Designing a minibinder for endoribonuclease YbeY

The target is endoribonuclease YbeY from an unclassified Candidatus Omnitrophota bacterium.

Target sequence: MTEGVKLPFSKEKAVRYAEKILSILGNRAGSICILFTDDALIRRLNKRYRKRDKSTDVLAFETGDIIISAETAARNSRGFGSTLADELKLYMIHGILHLSGYDDTTSPKKETMRIMEERVLKRL

Starting binder: MPLKLLKRKKRKPPKTPEEAKEQIKDLLKEFDIDPEDFEKLFFIVALDGGNRVYLGASFLDEEEEEEQ

A model of the two together, with the target as the first chain:
């Protein structure tokens, strides 16, 4: 049994964040499914679908599924000096932006996503 | 380079809580997730327009008197 990281907000709050993100972005992502999990599960999926046997922060699927590691978020939030709650919100925003057609394949596009993520986060 | 959205078995968006629960069960099976681990997971499912359909492993919270 892992002693994984607990979510820093209630189920109801998490749903309200997701709904607000969708609303801010014009509901262009359509139907979504977000799974908060740990490093062990996301590592297994990362290996299966990306062929990389290591944990990661977010995986997103064309079917609208977004997989988020709360353990990775906890480590990264400490590294950035942010809260776990804000880090998890950023991962939700990041996944929904990808489903909405944004990408980060070039430096200008990465900067655009960063700006969008910051603006959305401040409105949550 | 193209978006790095991953591919899995195709499905249509759920429109009811029952469809959402079935699709989550299908997702668990496709991802080879042990049912005992299901209670440690938290799901958010939203429909068109951001309406909530289902919240994670709260199946028991949906058993109410009006279901009789």

All structures and binding effects here are computational predictions, not experimental measurements.

1. What happens when the binder's glutamine 23 changes to tyrosine in the first helix, and phenylalanine 43 to isoleucine in the first strand? Predicted affinity rises. Gln23 had no stable contact, whereas Tyr23 lies against the target's Cys33 and Asp65 and hydrogen-bonds to Asp65 and the Thr63 backbone, a natural role for a ring tipped with a hydroxyl. Ile43 keeps the target's Leu35 but loses Cys33. This variant cannot separate the two effects, and both changes enter the parent, the best design so far.

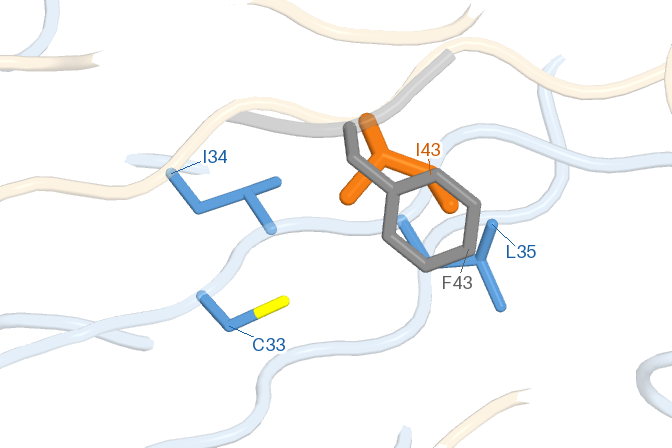
Phenylalanine 43 to isoleucine near the target's Cys33, Ile34 and Leu35, with the old side chain gray, the new one orange and target residues blue. In every panel, a dashed line is a polar contact in that particular model; the discussion ignores those that don't recur across predictions.

2. Does it help to change lysine 7 to isoleucine in the binder's opening loop, and valine 53 to glutamine in its second strand? Computed binding goes down. Lys7 rested against the target's Glu62, and Val53 against Val15 and Glu19; neither replacement holds a steady contact. Losing a positive charge beside a glutamate may matter, but either change could be responsible. The parent stays.

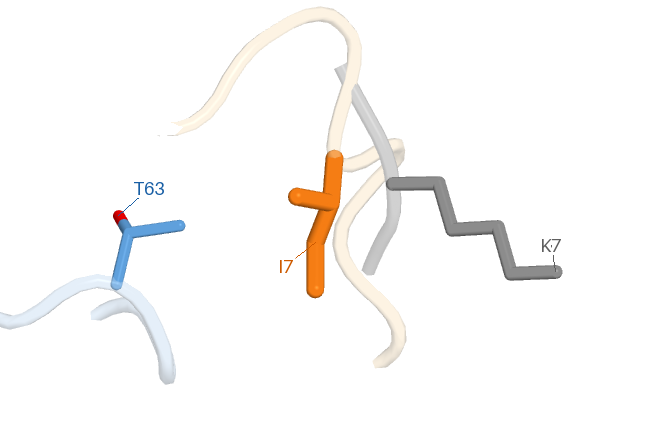
Lysine 7 to isoleucine near the target's Thr63, with the old binder laid onto the new pose.

3. Suppose the binder's leucine 6 changes to histidine, and isoleucine 43 back to phenylalanine? The pair is predicted to weaken binding and is dropped. Leu6 packed against the target's Arg50, Leu59 and Phe61, pairing its backbone with Ala60 and Glu62. The more polar His6 retains Phe61 and reaches Tyr49, but that backbone pairing disappears, as does the salt bridge from binder Arg8 to target Asp65. Position 43 touches the target's Leu35 either way.

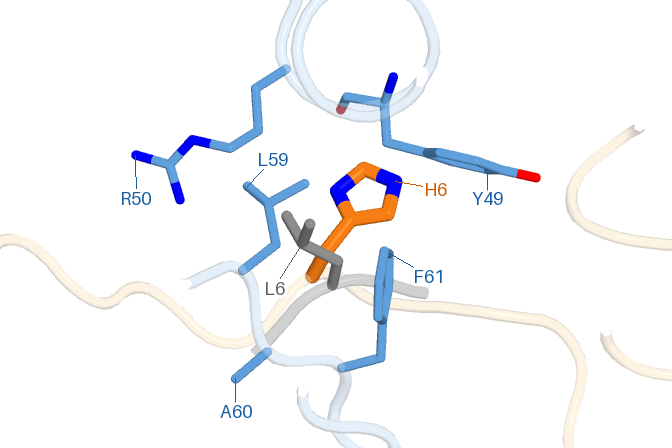
Leucine 6 to histidine among the target's Tyr49, Arg50, Leu59, Ala60 and Phe61.

4. What about isoleucine 43 to phenylalanine alone? Predicted affinity is about the same, so the parent keeps Ile43. The ring adds the target's Cys33 to the existing Leu35 contact, and either hydrophobic side chain seems adequate. By inference, Tyr23 drove the gain in variant 1, and His6 the loss in variant 3.

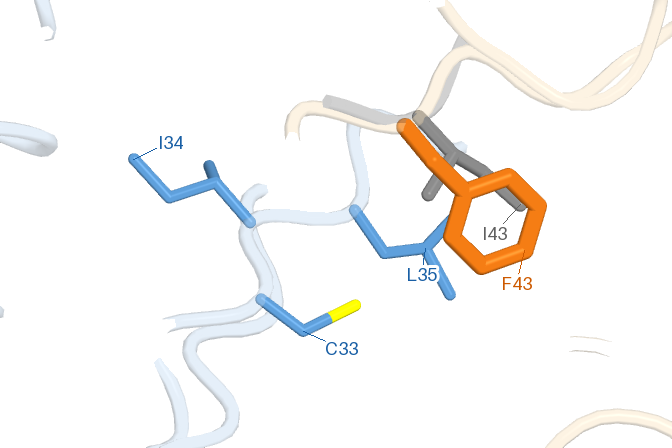
Isoleucine 43 to phenylalanine beside the target's Cys33, Ile34 and Leu35.

5. How does the binder respond to a change of arginine 52 to glutamine, in the loop before its second strand? Computed binding holds level. Neither long polar side chain settles against the target, so there appears to be little to gain or lose. Arg52 remains in the parent.

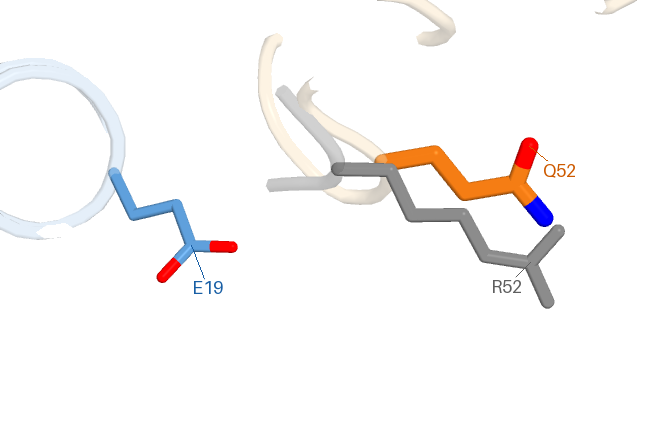
Arginine 52 to glutamine near the target's Glu19.

6. Earlier in that loop, what does aspartate 48 to proline do? By the model, the variant is about as likely to bind as the parent, and it is not kept. Both residues sit against the target's Gly30 and Ser31. Backbone hydrogen bonds from binder positions 48 and 14 to Ser31 disappear, apparently at little net cost.

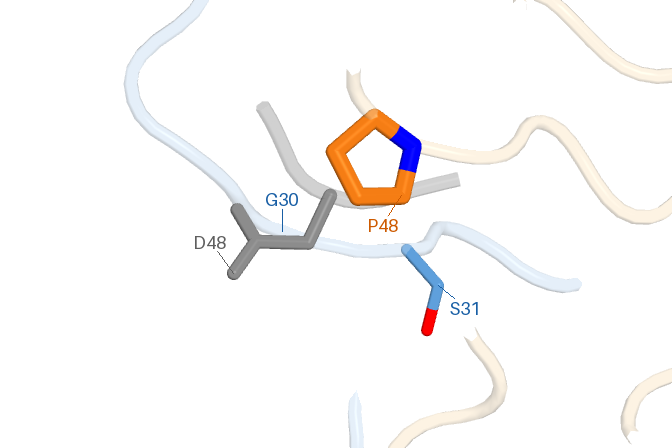
Aspartate 48 to proline beside the target's Gly30 and Ser31.

7. What follows from changing phenylalanine 31 to aspartate in the binder's first helix, with glutamate 62 to aspartate near its tail? Predicted affinity falls, leaving the parent in place. Phe31 covered the target's Leu45, Tyr49 and Phe61. Asp31 trades that patch for a salt bridge with the target's Arg48, and the pose shifts. Binder position 62 has no stable contact in either form, so the lost aromatic packing is the likelier cause, though it is not isolated.

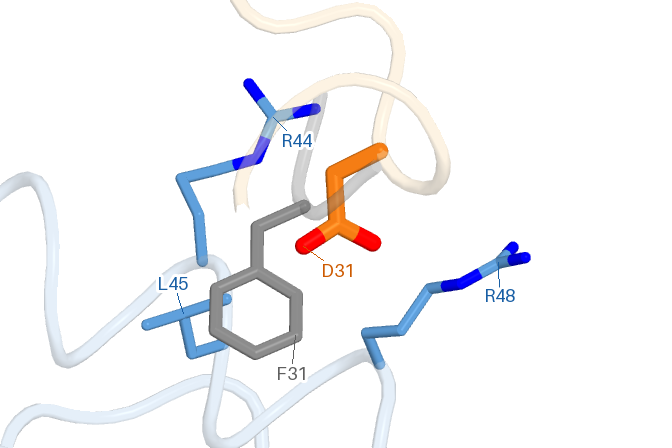
Phenylalanine 31 to aspartate near the target's Arg44, Leu45 and Arg48, with the old binder laid onto the new pose.

8. Does the opening loop respond to a change of leucine 5 to isoleucine? Computed binding barely moves, and Leu5 stays. Both isomers touch the target's Phe61, Glu62 and Leu99, while isoleucine exchanges Ala60 for His98. The site seems indifferent to where the side chain branches.

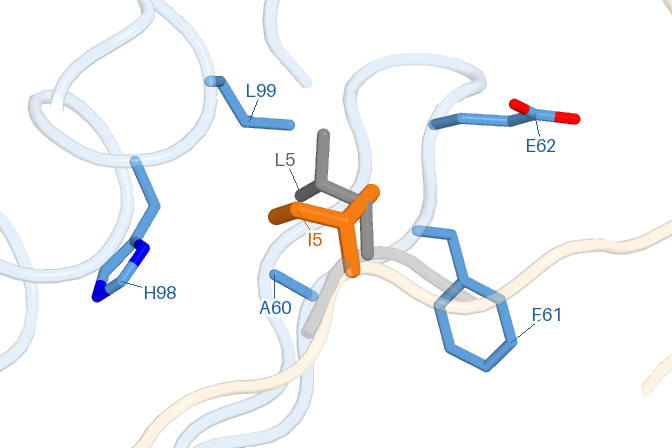
Leucine 5 to isoleucine among the target's Ala60, Phe61, Glu62, His98 and Leu99.

9. How does valine 53 to isoleucine fare in the binder's second strand? Predicted affinity is essentially unchanged, and the parent stands. Ile53 gives up valine's contacts with the target's Val15 and Glu19, which suggests they are dispensable. That shifts suspicion in variant 2 toward the loss of Lys7, although a polar Gln53 could carry a cost of its own.

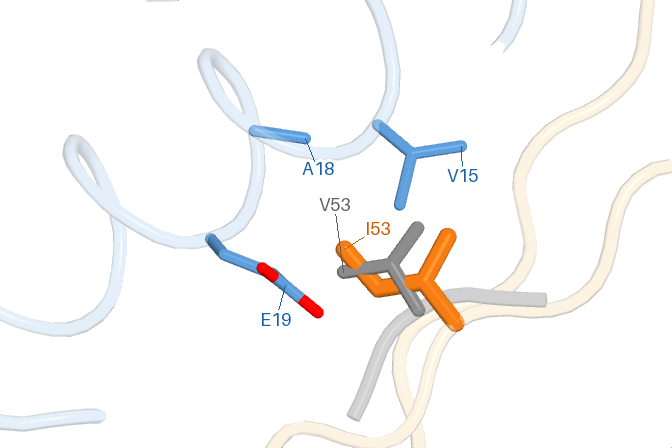
Valine 53 to isoleucine near the target's Val15, Ala18 and Glu19.

10. What if the binder's leucine 27 changes to tyrosine in the first helix, and isoleucine 44 to methionine in the first strand? Computed binding drops sharply, and both are discarded. Leu27 only grazed the target, while Tyr27 presses on its Leu35 and Ile67. Ile44 packed against the target's Ala14 and Val15 and paired backbones with Ile34; Met44 loses these and meets Cys33 and Leu35 instead. Binder Tyr23 also loses its bond to the target's Thr63. Crowding by the new ring or removal of a strand-favoring, β-branched residue could each explain the result.

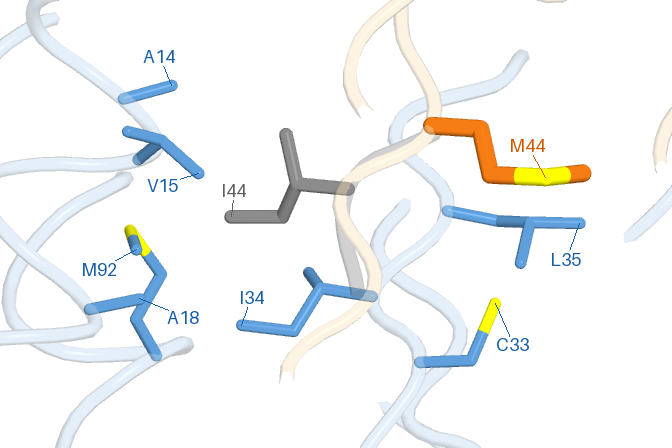
Isoleucine 44 to methionine, with the target's Ala14, Val15, Ala18, Cys33, Ile34, Leu35 and Met92.

11. Back in the loop between the strands, what comes of arginine 52 to serine? The change is computed to be favorable and joins the parent. Ser52 touches and hydrogen-bonds to the target's Glu19, which Arg52 did not steadily engage. Nearby, binder Tyr54 settles against the target's Lys11 and Val15 as Val53 leaves Val15. Since glutamine made no difference here, the benefit probably comes from a short, well-placed hydroxyl and not simply from removing charge.

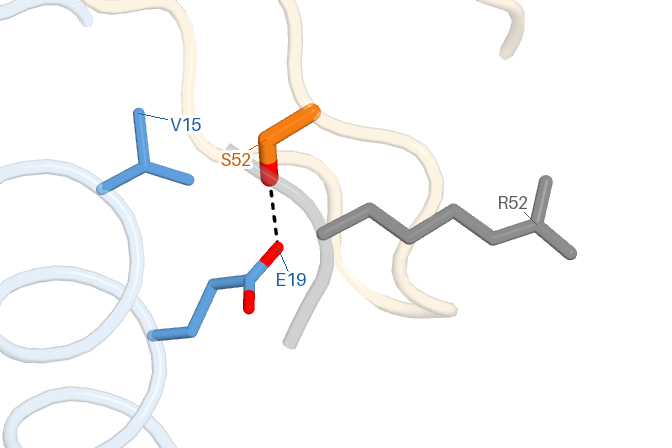
Arginine 52 to serine near the target's Val15 and Glu19, with the old binder laid onto the new pose.

12. What is the effect of tyrosine 23 to histidine together with phenylalanine 42 to tyrosine, in the binder's first strand? By the model, this variant is less likely to bind, so the parent is retained. His23 still touches the target's Cys33 and bonds to Asp65, but no longer reaches the Thr63 backbone. Tyr42 keeps the target's Leu7, Lys11 and Phe36 while losing Ala14. The shorter reach at 23 or the added polarity at 42 may be to blame.

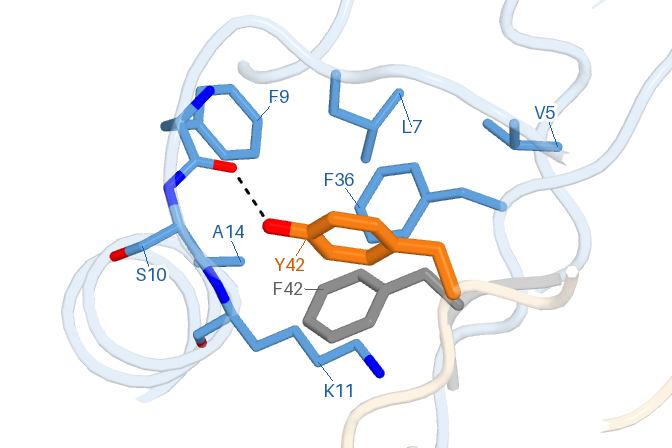
Phenylalanine 42 to tyrosine among the target's Val5, Leu7, Phe9, Ser10, Lys11, Ala14 and Phe36.

13. What does a charge do in the opening loop, with leucine 5 changed to glutamate? Predicted affinity stays about level, and the change is not adopted. Glu5 still touches the target's Glu62 and Leu99, but loses Ala60 and Phe61 and puts like charges close together. The contacts do not explain why this is tolerated; with variant 8, the result suggests that position 5 is permissive.

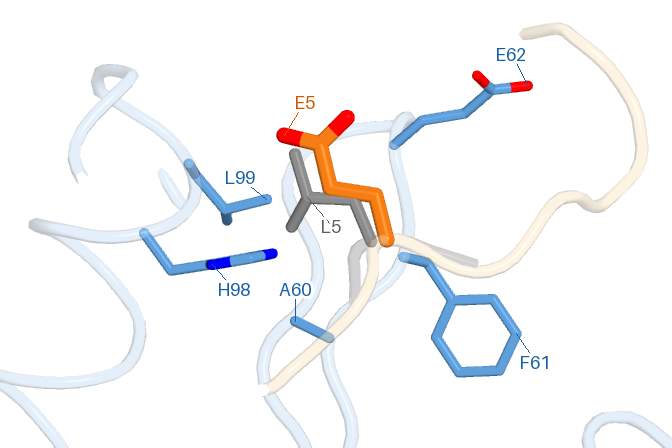
Leucine 5 to glutamate among the target's Ala60, Phe61, Glu62, His98 and Leu99.

14. Consider two binder loop changes, proline 14 to leucine and aspartate 32 to glutamate: how do they fare? Together they are computed to be unfavorable and are left behind. Leu14 preserves proline's contacts with the target's Ser31. Glu32 loses aspartate's salt bridge to the target's Arg48 and bonds through its backbone to Arg44, while binder Tyr23 lets go of the target's Thr63. The lost bonds or a floppier loop without proline might outweigh the new hydrogen bonds made by binder Arg11.

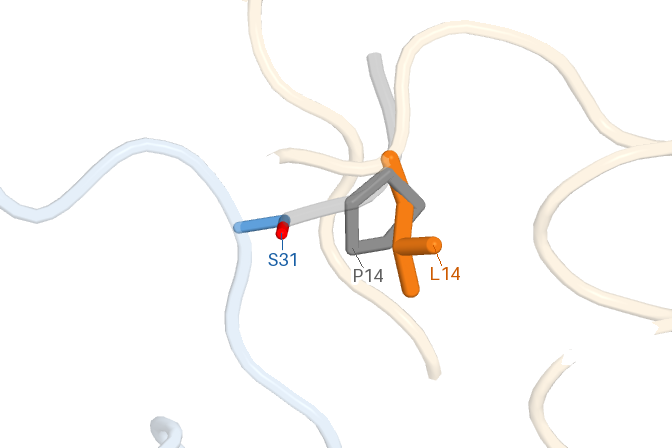
Proline 14 to leucine beside the target's Ser31.

15. Just before the binder's first strand, what does leucine 41 to threonine bring? It is predicted to strengthen binding and is carried into the parent. Both residues touch the target's Leu35, so the direct contact explains little. Nearby, binder Asp37 gains a salt bridge to the target's Arg44, and binder Lys40 meets Asp38, although Phe42 loses the target's Ala14. The smaller, β-branched threonine may let the adjoining helix sit closer to these charged partners.

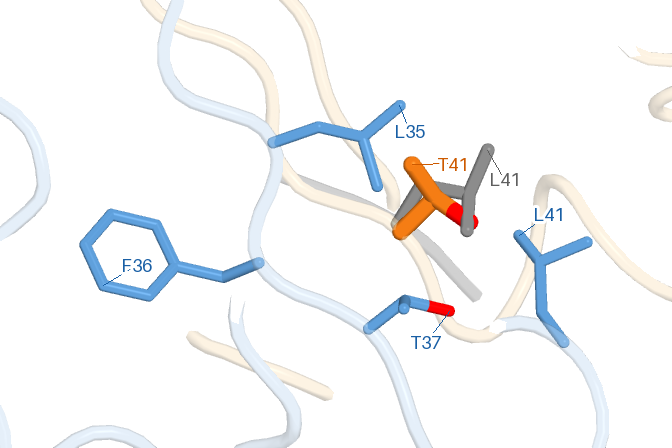
Leucine 41 to threonine near the target's Leu35, Phe36, Thr37 and Leu41.

16. Next door, in the binder's second helix, what happens with lysine 40 to tryptophan? Predicted affinity falls steeply, and the parent keeps lysine. Lys40 lay against the target's Asp38, whereas Trp40 leans on its Ala40 and Leu41. The pose shifts, and the distant binder Leu3 loses the target's Val58, Ala60 and His98. The bulky ring probably displaces the binder, while also removing a charge suited to its acidic neighbor.

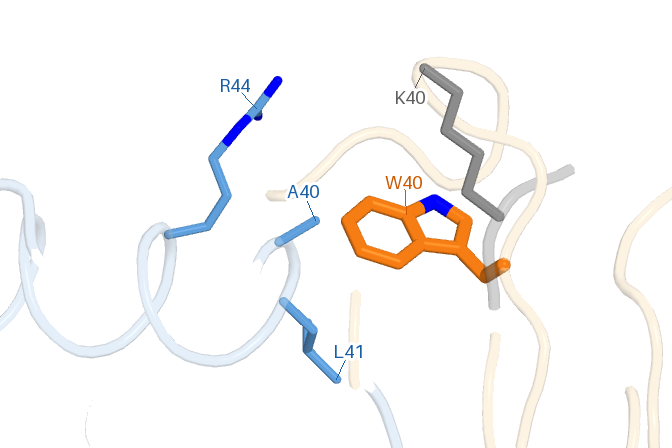
Lysine 40 to tryptophan near the target's Ala40, Leu41 and Arg44, with the old binder laid onto the new pose.

The best design overall is variant 15, which combines glutamine 23 to tyrosine, phenylalanine 43 to isoleucine, arginine 52 to serine and leucine 41 to threonine. Its predicted affinity is far above that of the starting binder, and its interface is modelled with confidence.

Final binder: MPLKLLKRKKRKPPKTPEEAKEYIKDLLKEFDIDPEDFEKTFIIVALDGGNSVYLGASFLDEEEEEEQ

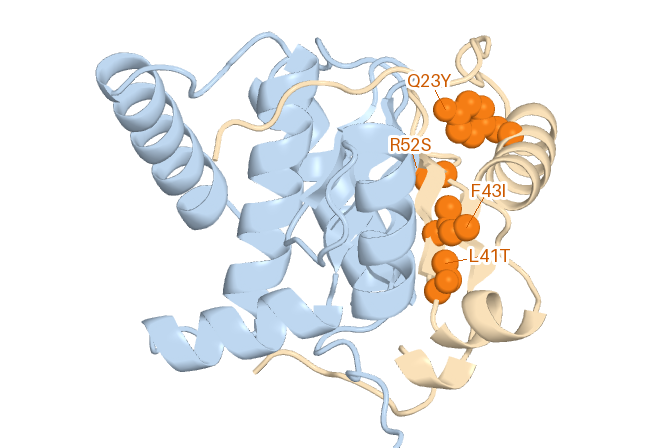
The final complex, with the target pale blue, the binder pale orange and side chains that differ from the start as orange spheres.

The predictions favor a binder that pairs backbones with this target in two places: Leu6 with the target's Ala60 and Glu62, and the strand from Phe42 to Ala46 with the target's Phe36, Ile34 and Ile32. Around these, they favor nonpolar side chains: Leu6 and Phe31 at the target's Phe61, Phe42 at Leu7 and Phe36, and Ile44 at Ala14 and Val15. Support for Phe31, Phe42 and Ile44 comes from paired changes and is less certain.

The predicted gains come with hydroxyl-bearing binder residues: Tyr23 reaching the target's Asp65 and Thr63, Ser52 at Glu19, and a compact Thr41 beside Leu35. Complementary charges border the interface, with binder Lys7, Arg8 and Lys40 facing the target's Glu62, Asp65 and Asp38, and binder Asp32 and Asp37 facing Arg48 and Arg44. Binder positions 5, 43, 48 and 53 tolerate the single changes tried. The predictions argue most strongly against tryptophan at 40 and the combination of Tyr27 with Met44, and also discourage polar replacements at 6 and, more tentatively, 31.